Fitting a nanobody to a metal-sulfur cluster assembly factor

The starting design is a nanobody that sits with all three CDR loops against a metal-sulfur cluster assembly factor from Halobacteria, on a surface made mostly of loops.

Target sequence: MSSTSGPDDPATQIAAAGPVEKAVWEALRTVEDPELPVSIVDLGLVYDVSAEDGEVTIDITLTYSGCPARDLIVMDVEKAVQAVPEVKTIDTNIVHSPPWSFERVTDRGRRHLNQHGLAVPGDEAAHEPDCH

Starting nanobody: EVQLVESGGGTVQPGGSLRLSCEVSGTGVVILSWGWDRQAPGKQRELVATITRRGRILYADSVKGRFAISRDKDKNTVYLEMNNLKPEDTAVYYCDVRYLIPEEGVISDSWGQGTQVTVSS

Folding the sequences together gives this model.
């Protein structure tokens, strides 16, 4: 919490990324968490994407370290990324440091959570649609 | 706070069937997934089945095709239908849930006291 040394937000990473990495980030945006109705990118679960010569490495985390949906997320990630034409191999790593928190959820992710009745603390996420 | 009450355990012969039930209650939480784990004597606790609020289902390879997880939303109850039971299915079965506490922004879990399933020849 007090440290800000974790991975950059997705938009910052995408801005610096090469073409293959950008395509992989796009594919990852279609992968929804098995429990929460939000993209794993917008939940802040994707910590890193790197690609070299079609060899892709993806570091993802989980919302809770004991999550039984680990296999579902990895399977969905690899299926989505395999569809990217330039990708030859995929190495998906589950990483635990830094631990995930709701602070990593993007503004878009917060809007999606709120639309499904799952609003969490964070007044800036109040750019969310008004449903009164 | 979340409370879980398992029932339906017992002793059966190989090839038999059992249906486990778990009643889940709690206020101020949003349940994200319901599941069953099991632990045999001297073994590590293992996942058996999970169903998420989005309807995704996961089974351990050892139970696929024999066990079925389901929910009854009206009764806040999750079930595990266990068919074609084998001696290696003998274990204490625990109901578990993962849940969000919106006021705290926290995801946590809870599990019950467990129910014994014994498959003996």
């Amino acid at each position: 919490m007090s440290s800000t040394s974790g991975p950059d937000d997705p938009a910052t990473q995408i801005a610096a990324a090469g073409p293959v990495e950008k395509a992989v980030w796009e594919a990852l945006r279609t992968v929804e968490d098995p429990e929460l109705p939000v993209s794993i990118v917008d939940l802040g679960l994707v910590y890193d994407v790197s690609a070299e010569d079609g060899e892709v490495t993806i570091d993802i985390t989980l919302t809770y370290s004991g999550c039984p949906a680990r296999d579902l997320i990895v399977m969905d990630v690899e299926k989505a990324v395999q569809a990217v034409p330039e990708v030859k191999t995929i190495d998906t790593n589950i990483v635990h440091s830094p631990p995930w928190s709701f602070e990593r959820v993007t503004d878009r992710g917060r809007r999606h959570l709120n639309q499904h009745g799952l609003a969490v603390p964070g007044d800036e996420a109040a750019h969310e649609p008004d449903c009164h | 706070e979340v409370q879980l009450v398992e029932s339906g355990g017992g002793t059966v012969q190989p090839g038999g069937s059992l249906r486990l039930s778990c009643e889940v209650s709690g206020t101020g939480v949003v349940i994200l997934s319901w599941g069953w784990d099991r632990q045999a004597p001297g073994k590590q606790r293992e996942l058996v089945a999970t169903i998420t609020r989005r309807g995704r289902i996961l089974y351990a390879d050892s139970v696929k095709g024999r066990f079925a997880i389901s929910r009854d939303k009206d009764k806040n109850t999750v079930y595990l239908e266990m068919n074609n039971l084998k001696p290696e299915d003998t274990a204490v079965y625990y109901c578990d849930v993962r849940y969000l506490i919106p006021e705290e922004g926290v995801i946590s879990d809870s599990w019950g006291q467990g129910t014994q399933v014994t498959v003996s020849s």

Numbering runs sequentially along each chain, with no antibody scheme. The binder's CDR1 meets target Glu35, Leu36 and Leu118. CDR2 lies along the target loop around Pro34 and reaches a helix bearing Leu72 and Asp76, while CDR3 covers target Thr63, Tyr64, Trp100 and Phe102. Nothing here is measured in a laboratory: structures and outcomes alike are computed. Each trial mutates the incumbent, the best design so far.

Trial 1 is E104F+D109V. Binder Glu104 grazes target Pro121, and binder Asp109 hydrogen-bonds to target Tyr64. Incorporating the pair is predicted to leave affinity about the same, so the incumbent stays. Phe104 finds no steady partner, and Val109 still rests on target Tyr64, suggesting that the hydrogen bond is dispensable.

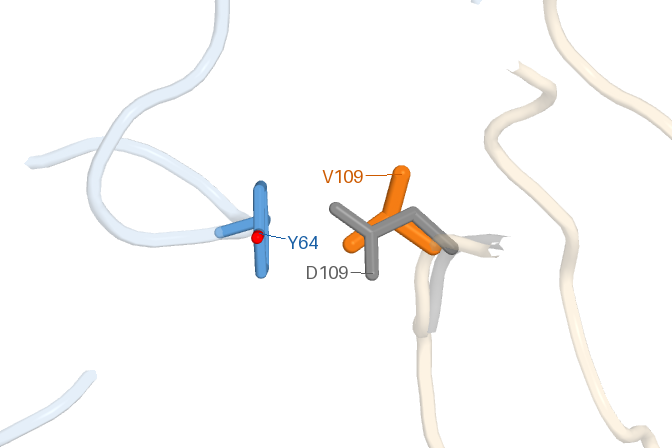
D109V beside target Tyr64, with the old side chain gray, the new one orange and the target's residues blue. The close-ups each come from a single predicted structure, whose polar contacts are dashed; the text goes by what most predictions agree on, which may be fewer bonds.

Trial 2 is R53K+I57L. Binder Arg53 brushes target Glu35 and Leu118, and binder Ile57 brushes target Leu72. The modelled interaction suffers greatly, and the pair is dropped. The variant cannot be placed reliably, and such faint original contacts do not explain the loss.

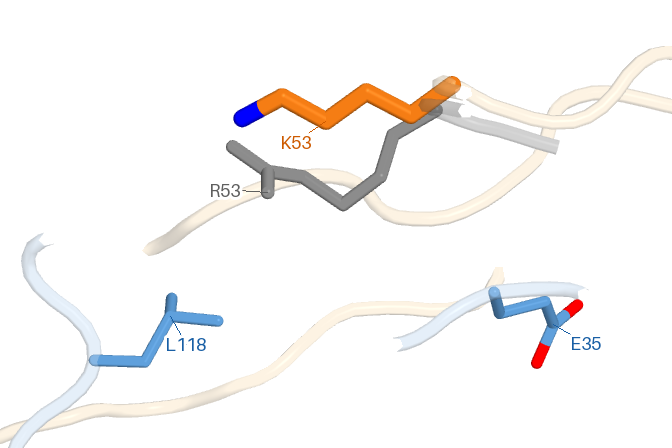
R53K with target Glu35 and Leu118.

Trial 3 is T50S+P102A. Binder Thr50 lightly meets target Pro68, and binder Pro102 skims target Ala119, Val120 and Pro121. Relative to the incumbent, the pair is predicted to be detrimental. Ser50 settles against target Pro68, but Ala102 only grazes target Ala119, and binder Arg56 leaves target Pro34. Thinner contact with these loops may be the cost.

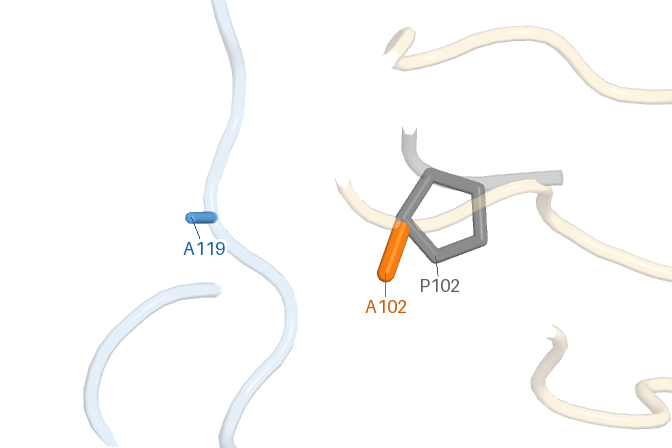
P102A with target Ala119.

Trial 4 is S33R+T52A+I57Y. In the binder, Ser33 hydrogen-bonds to target Glu35, Thr52 bonds to the backbone of target Pro34, and Ile57 brushes target Leu72. Modelling suggests that the binder loses much of its affinity. No dependable bound arrangement emerges. Crowding by Arg33 and loss of the Thr52 hydroxyl are plausible causes, though neither is isolated.

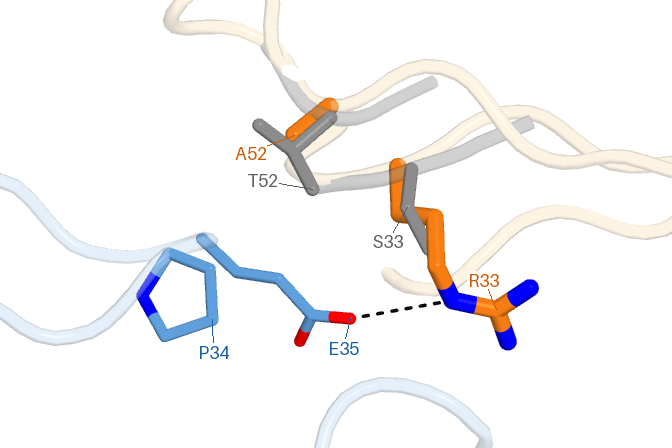
T52A and S33R with target Pro34 and Glu35.

Trial 5 is R53Y+R98Y+E104N. Binder Arg98 forms a salt bridge with target Glu35, hydrogen-bonds to target Thr63 and leans on target Tyr64, while Arg53 and Glu104 make only glancing contact. Incorporating these mutations is expected to reduce affinity sharply. The binder's placement becomes uncertain, so no contacts reveal which change is responsible.

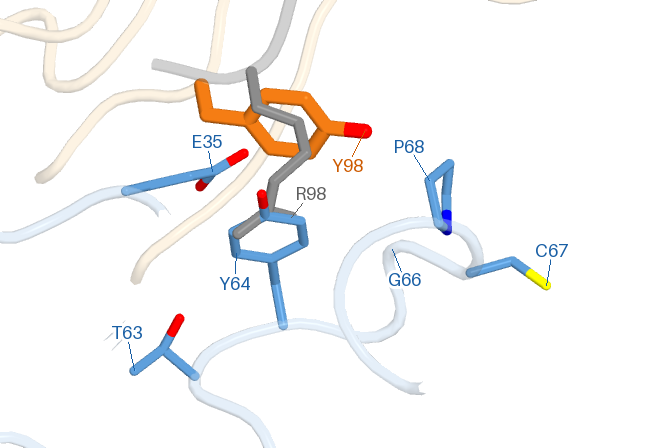
R98Y with target Glu35, Thr63, Tyr64 and Pro68.

Trial 6 is R98H+I107F. Binder Arg98 holds the contacts just described, and binder Ile107 lies against target Thr63, Trp100 and Phe102. The predicted interaction benefits, and this variant becomes the incumbent. His98 hydrogen-bonds to target Glu35 and stays on Tyr64, while Phe107 adds target Leu36 and Tyr64 to the isoleucine's partners. A phenyl ring probably fills this aromatic patch better, although either mutation could supply the gain.

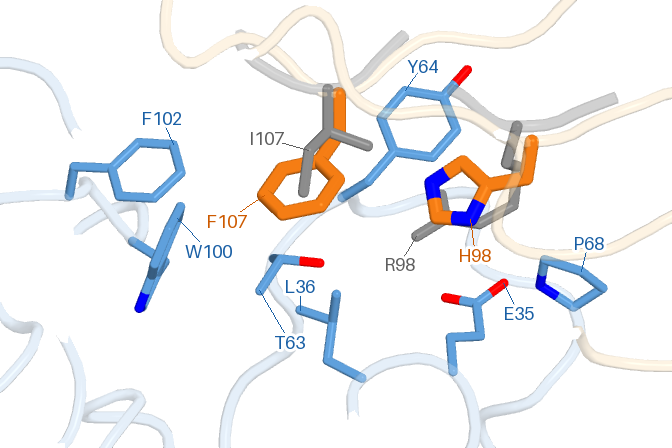
R98H and I107F with target Glu35, Leu36, Thr63, Tyr64, Trp100 and Phe102.

Trial 7 is R56T+L100F+G105F. Binder Arg56 rests on target Leu72 and pairs with target Asp76. Binder Leu100 contacts target Phe102 and Leu118, and Gly105 skims target Phe102 and Pro121. The set is computed to be detrimental to binding. Both new rings find contacts, but Thr56 lacks the salt bridge and binder Phe107 loses target Phe102. The added bulk may displace packing that was already useful.

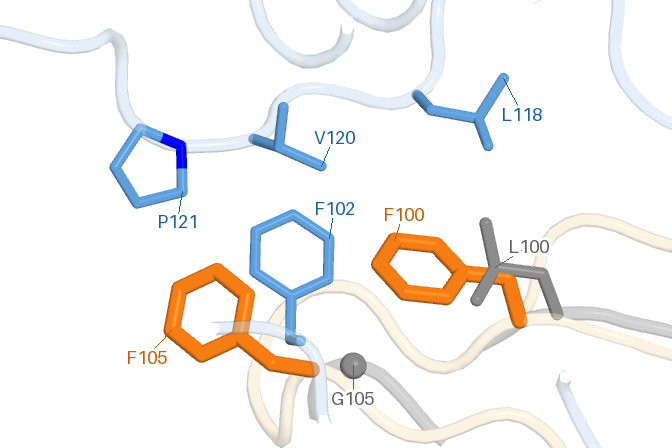
L100F and G105F with target Phe102, Leu118, Val120 and Pro121.

Trial 8 is R54M+P102Y+D109A. Binder Arg54 lies along target Pro34 to Pro37, with a salt bridge to target Glu32 and a hydrogen bond to the target's Asp33 backbone. Binder Pro102 now rests on target Ala119, and Asp109 bonds to target Tyr64. Modelling suggests that the binder gains affinity, and all three mutations carry forward. Met54 keeps the packing from Pro34 to Pro37 and makes a backbone-to-backbone hydrogen bond with target Pro34. Tyr102 grazes target Pro121, Ala109 has no steady contact, and binder Ser33 and His98 lose their bonds to target Glu35. A snug fit to this loop may matter more than pairing its charges.

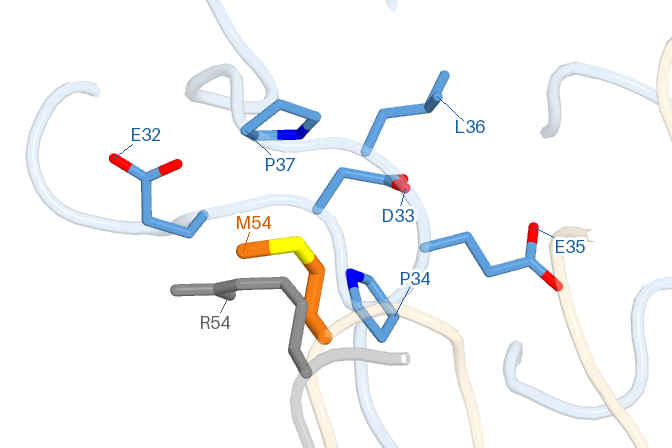
R54M along target Glu32 to Pro37.

Trial 9 is S33R+F107W. Binder Ser33 now only brushes target Glu35, Tyr64 and Pro68, while binder Phe107 sits among target Thr63, Tyr64, Trp100 and Phe102. Incorporating the pair is predicted to reduce affinity greatly. Trp107 keeps the same partners and Arg33 gains a salt bridge to target Glu35, but binder Met54 loses its backbone bond, and binder Arg53 and His98 lose packing. The larger side chains may push their neighbours out of position.

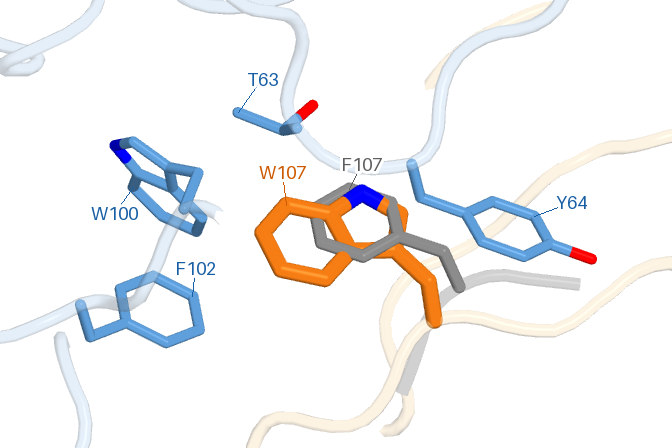
F107W with target Thr63, Tyr64, Trp100 and Phe102.

Trial 10 is T50L+T52M. Binder Thr50 rests on target Pro68, and binder Thr52 hydrogen-bonds to the target's Pro34 backbone. The computed interaction suffers badly. Leu50 keeps its partner and Met52 reaches target Ala69 and Leu72, yet binder positions 52 and 54 both lose their hydrogen bonds to target Pro34. Extra hydrophobic reach seems a poor trade for that anchoring.

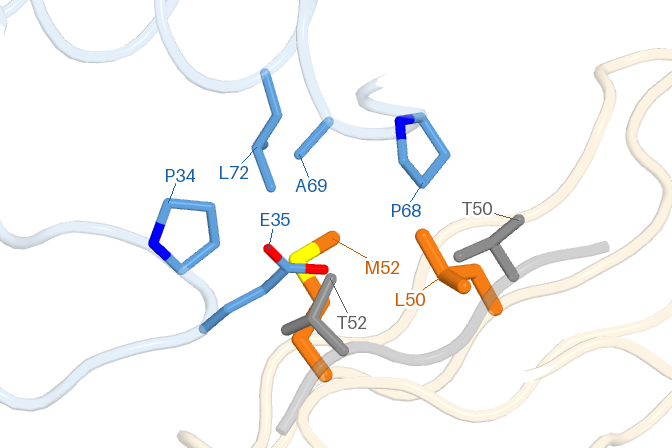
T52M and T50L with target Pro34, Glu35, Pro68, Ala69 and Leu72.

Trial 11 is V30L+S33T. Binder Val30 contacts target Leu118, and binder Ser33 sits loosely by target Glu35, Tyr64 and Pro68. The pair is predicted to be beneficial and gives the new incumbent. Leu30 stays on target Leu118, Thr33 presses against target Glu35 and Pro68, and binder Leu100 and Tyr102 close onto target Pro121. Each mutation adds just one carbon, perhaps filling space without crowding.

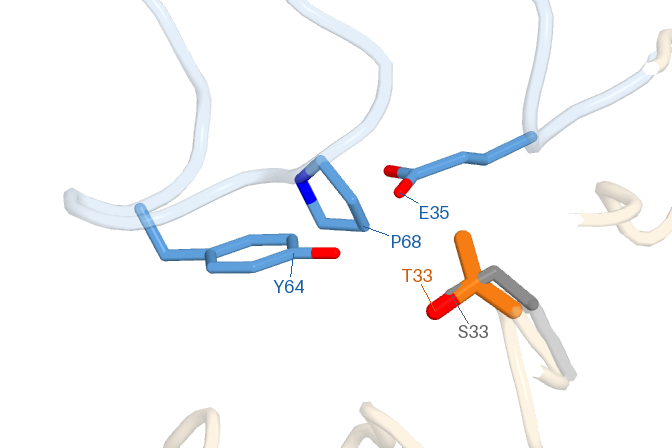
S33T with target Glu35, Tyr64 and Pro68.

Trial 12 is M54L+L100F+Y102P. Binder Met54 follows target Pro34 to Pro37, and binder Leu100 meets target Phe102 and Pro121. Binder Tyr102 also meets that proline and hydrogen-bonds to the target's Ala119 backbone. Modelling suggests a large loss of affinity. Phe100 keeps the leucine's partners, but Leu54 gives up target Pro37 and the backbone bond, and Pro102 has no steady contact. Loosening two loops together probably accounts for the drop.

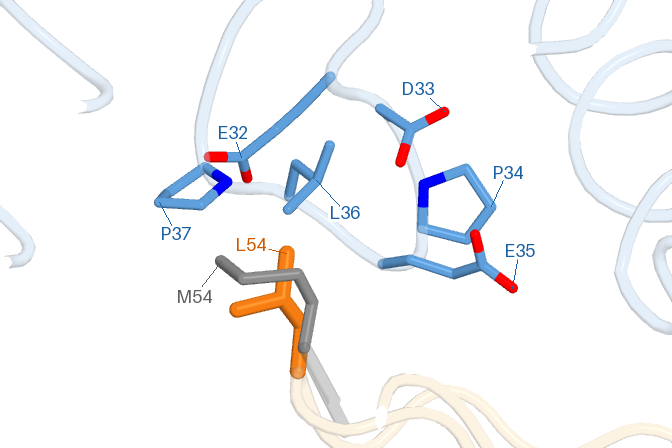
M54L along target Glu32 to Pro37.

Trial 13 is T50S+I57M+F107N. In the binder, Thr50 rests on target Pro68, Ile57 brushes target Leu72, and Phe107 fills the aromatic patch. Incorporating the set is expected to reduce affinity severely. Ser50 keeps its contact, Met57 has no steady one, and binder Met54 loses its backbone bond. Asn107 retains only target Tyr64, so a small polar group facing aromatic rings is a likely contributor.

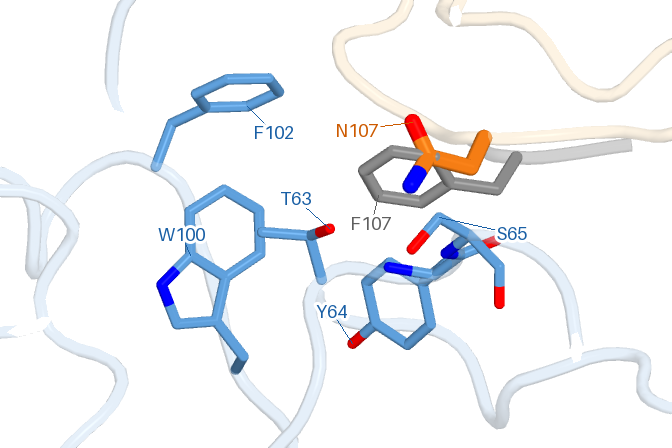
F107N with target Thr63, Tyr64, Trp100 and Phe102.

Trial 14 is L30I+L58T+Y102N. Binder Leu30 and Leu58 contact target Leu118 and Leu72 respectively, and binder Tyr102 holds target Ala119 and Pro121. The predicted interaction suffers. Ile30 keeps its partner, but Thr58 and Asn102 merely skim the target, the binder shifts, and Met54 loses its backbone bond. The shorter polar side chains may brace the binder less well.

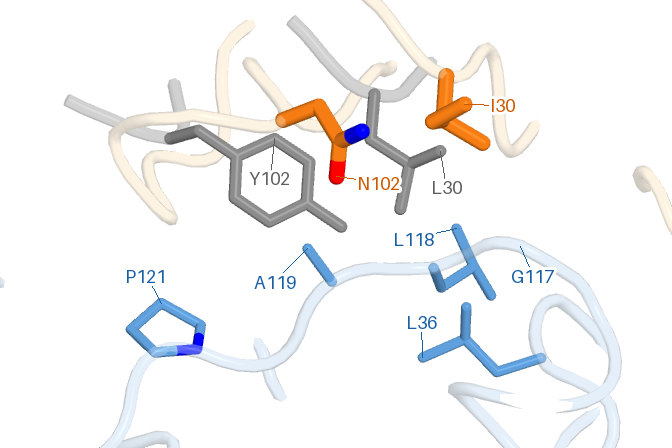
Y102N and L30I with target Leu36, Leu118, Ala119 and Pro121.

Trial 15 is L30F+R53V. Binder Leu30 lies on target Leu118, and binder Arg53 now leans on target Glu35. Relative to the incumbent, the pair is predicted to be strongly detrimental. No trustworthy placement results, so an oversized ring and the loss of the arginine both remain possible causes.

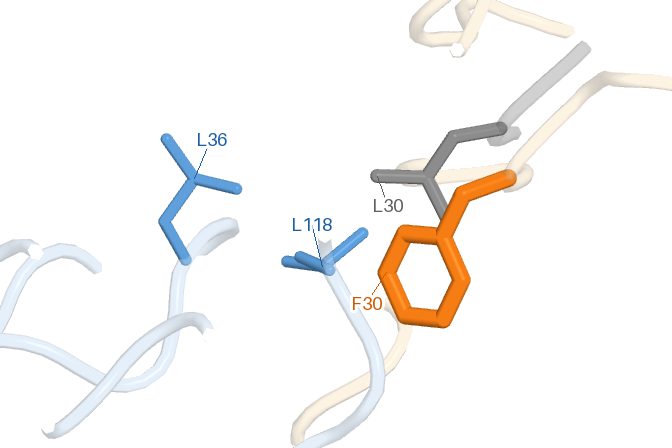
L30F with target Leu36 and Leu118.

The best design is the incumbent from trial 11, carrying V30L+S33T+R54M+R98H+P102Y+I107F+D109A. Its interface is modelled with confidence, and it is predicted to bind far better than the start.

Final nanobody: EVQLVESGGGTVQPGGSLRLSCEVSGTGVLILTWGWDRQAPGKQRELVATITRMGRILYADSVKGRFAISRDKDKNTVYLEMNNLKPEDTAVYYCDVHYLIYEEGVFSASWGQGTQVTVSS

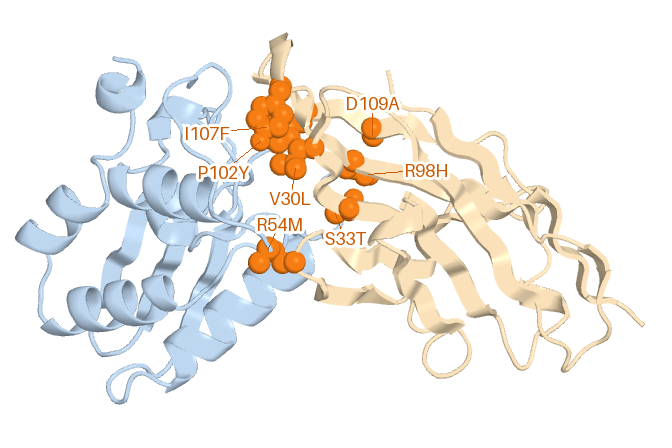
The whole final complex, with the target pale blue, the binder pale orange and the side chains that differ from the start as orange spheres.

The predictions favor a binder that grips the backbone of target Pro34 through Thr52 and Met54 and sets Phe107 into the aromatic patch of target Tyr64, Trp100 and Phe102. Between these anchors, they favor compact Thr33 and Thr50, along with His98, around target Pro68. At the edges, binder Leu30 and Leu32 cover target Leu118 and Leu36, binder Leu100 and Tyr102 meet target Pro121, and binder Arg56 and Leu58 hold the helix through a salt bridge and hydrophobic packing.

Because the mutations come in groups, each preference is an inference. Within that limit, the predictions favor keeping binder Arg53 and avoiding arginine at binder position 33, loss of the hydroxyl at 52, phenylalanine at 30 or 100, and small polar residues at 102 or 107. Salt bridges to target Glu32 and Glu35 appear expendable, and a new charge pair seems not worth disturbing the close fit along that loop.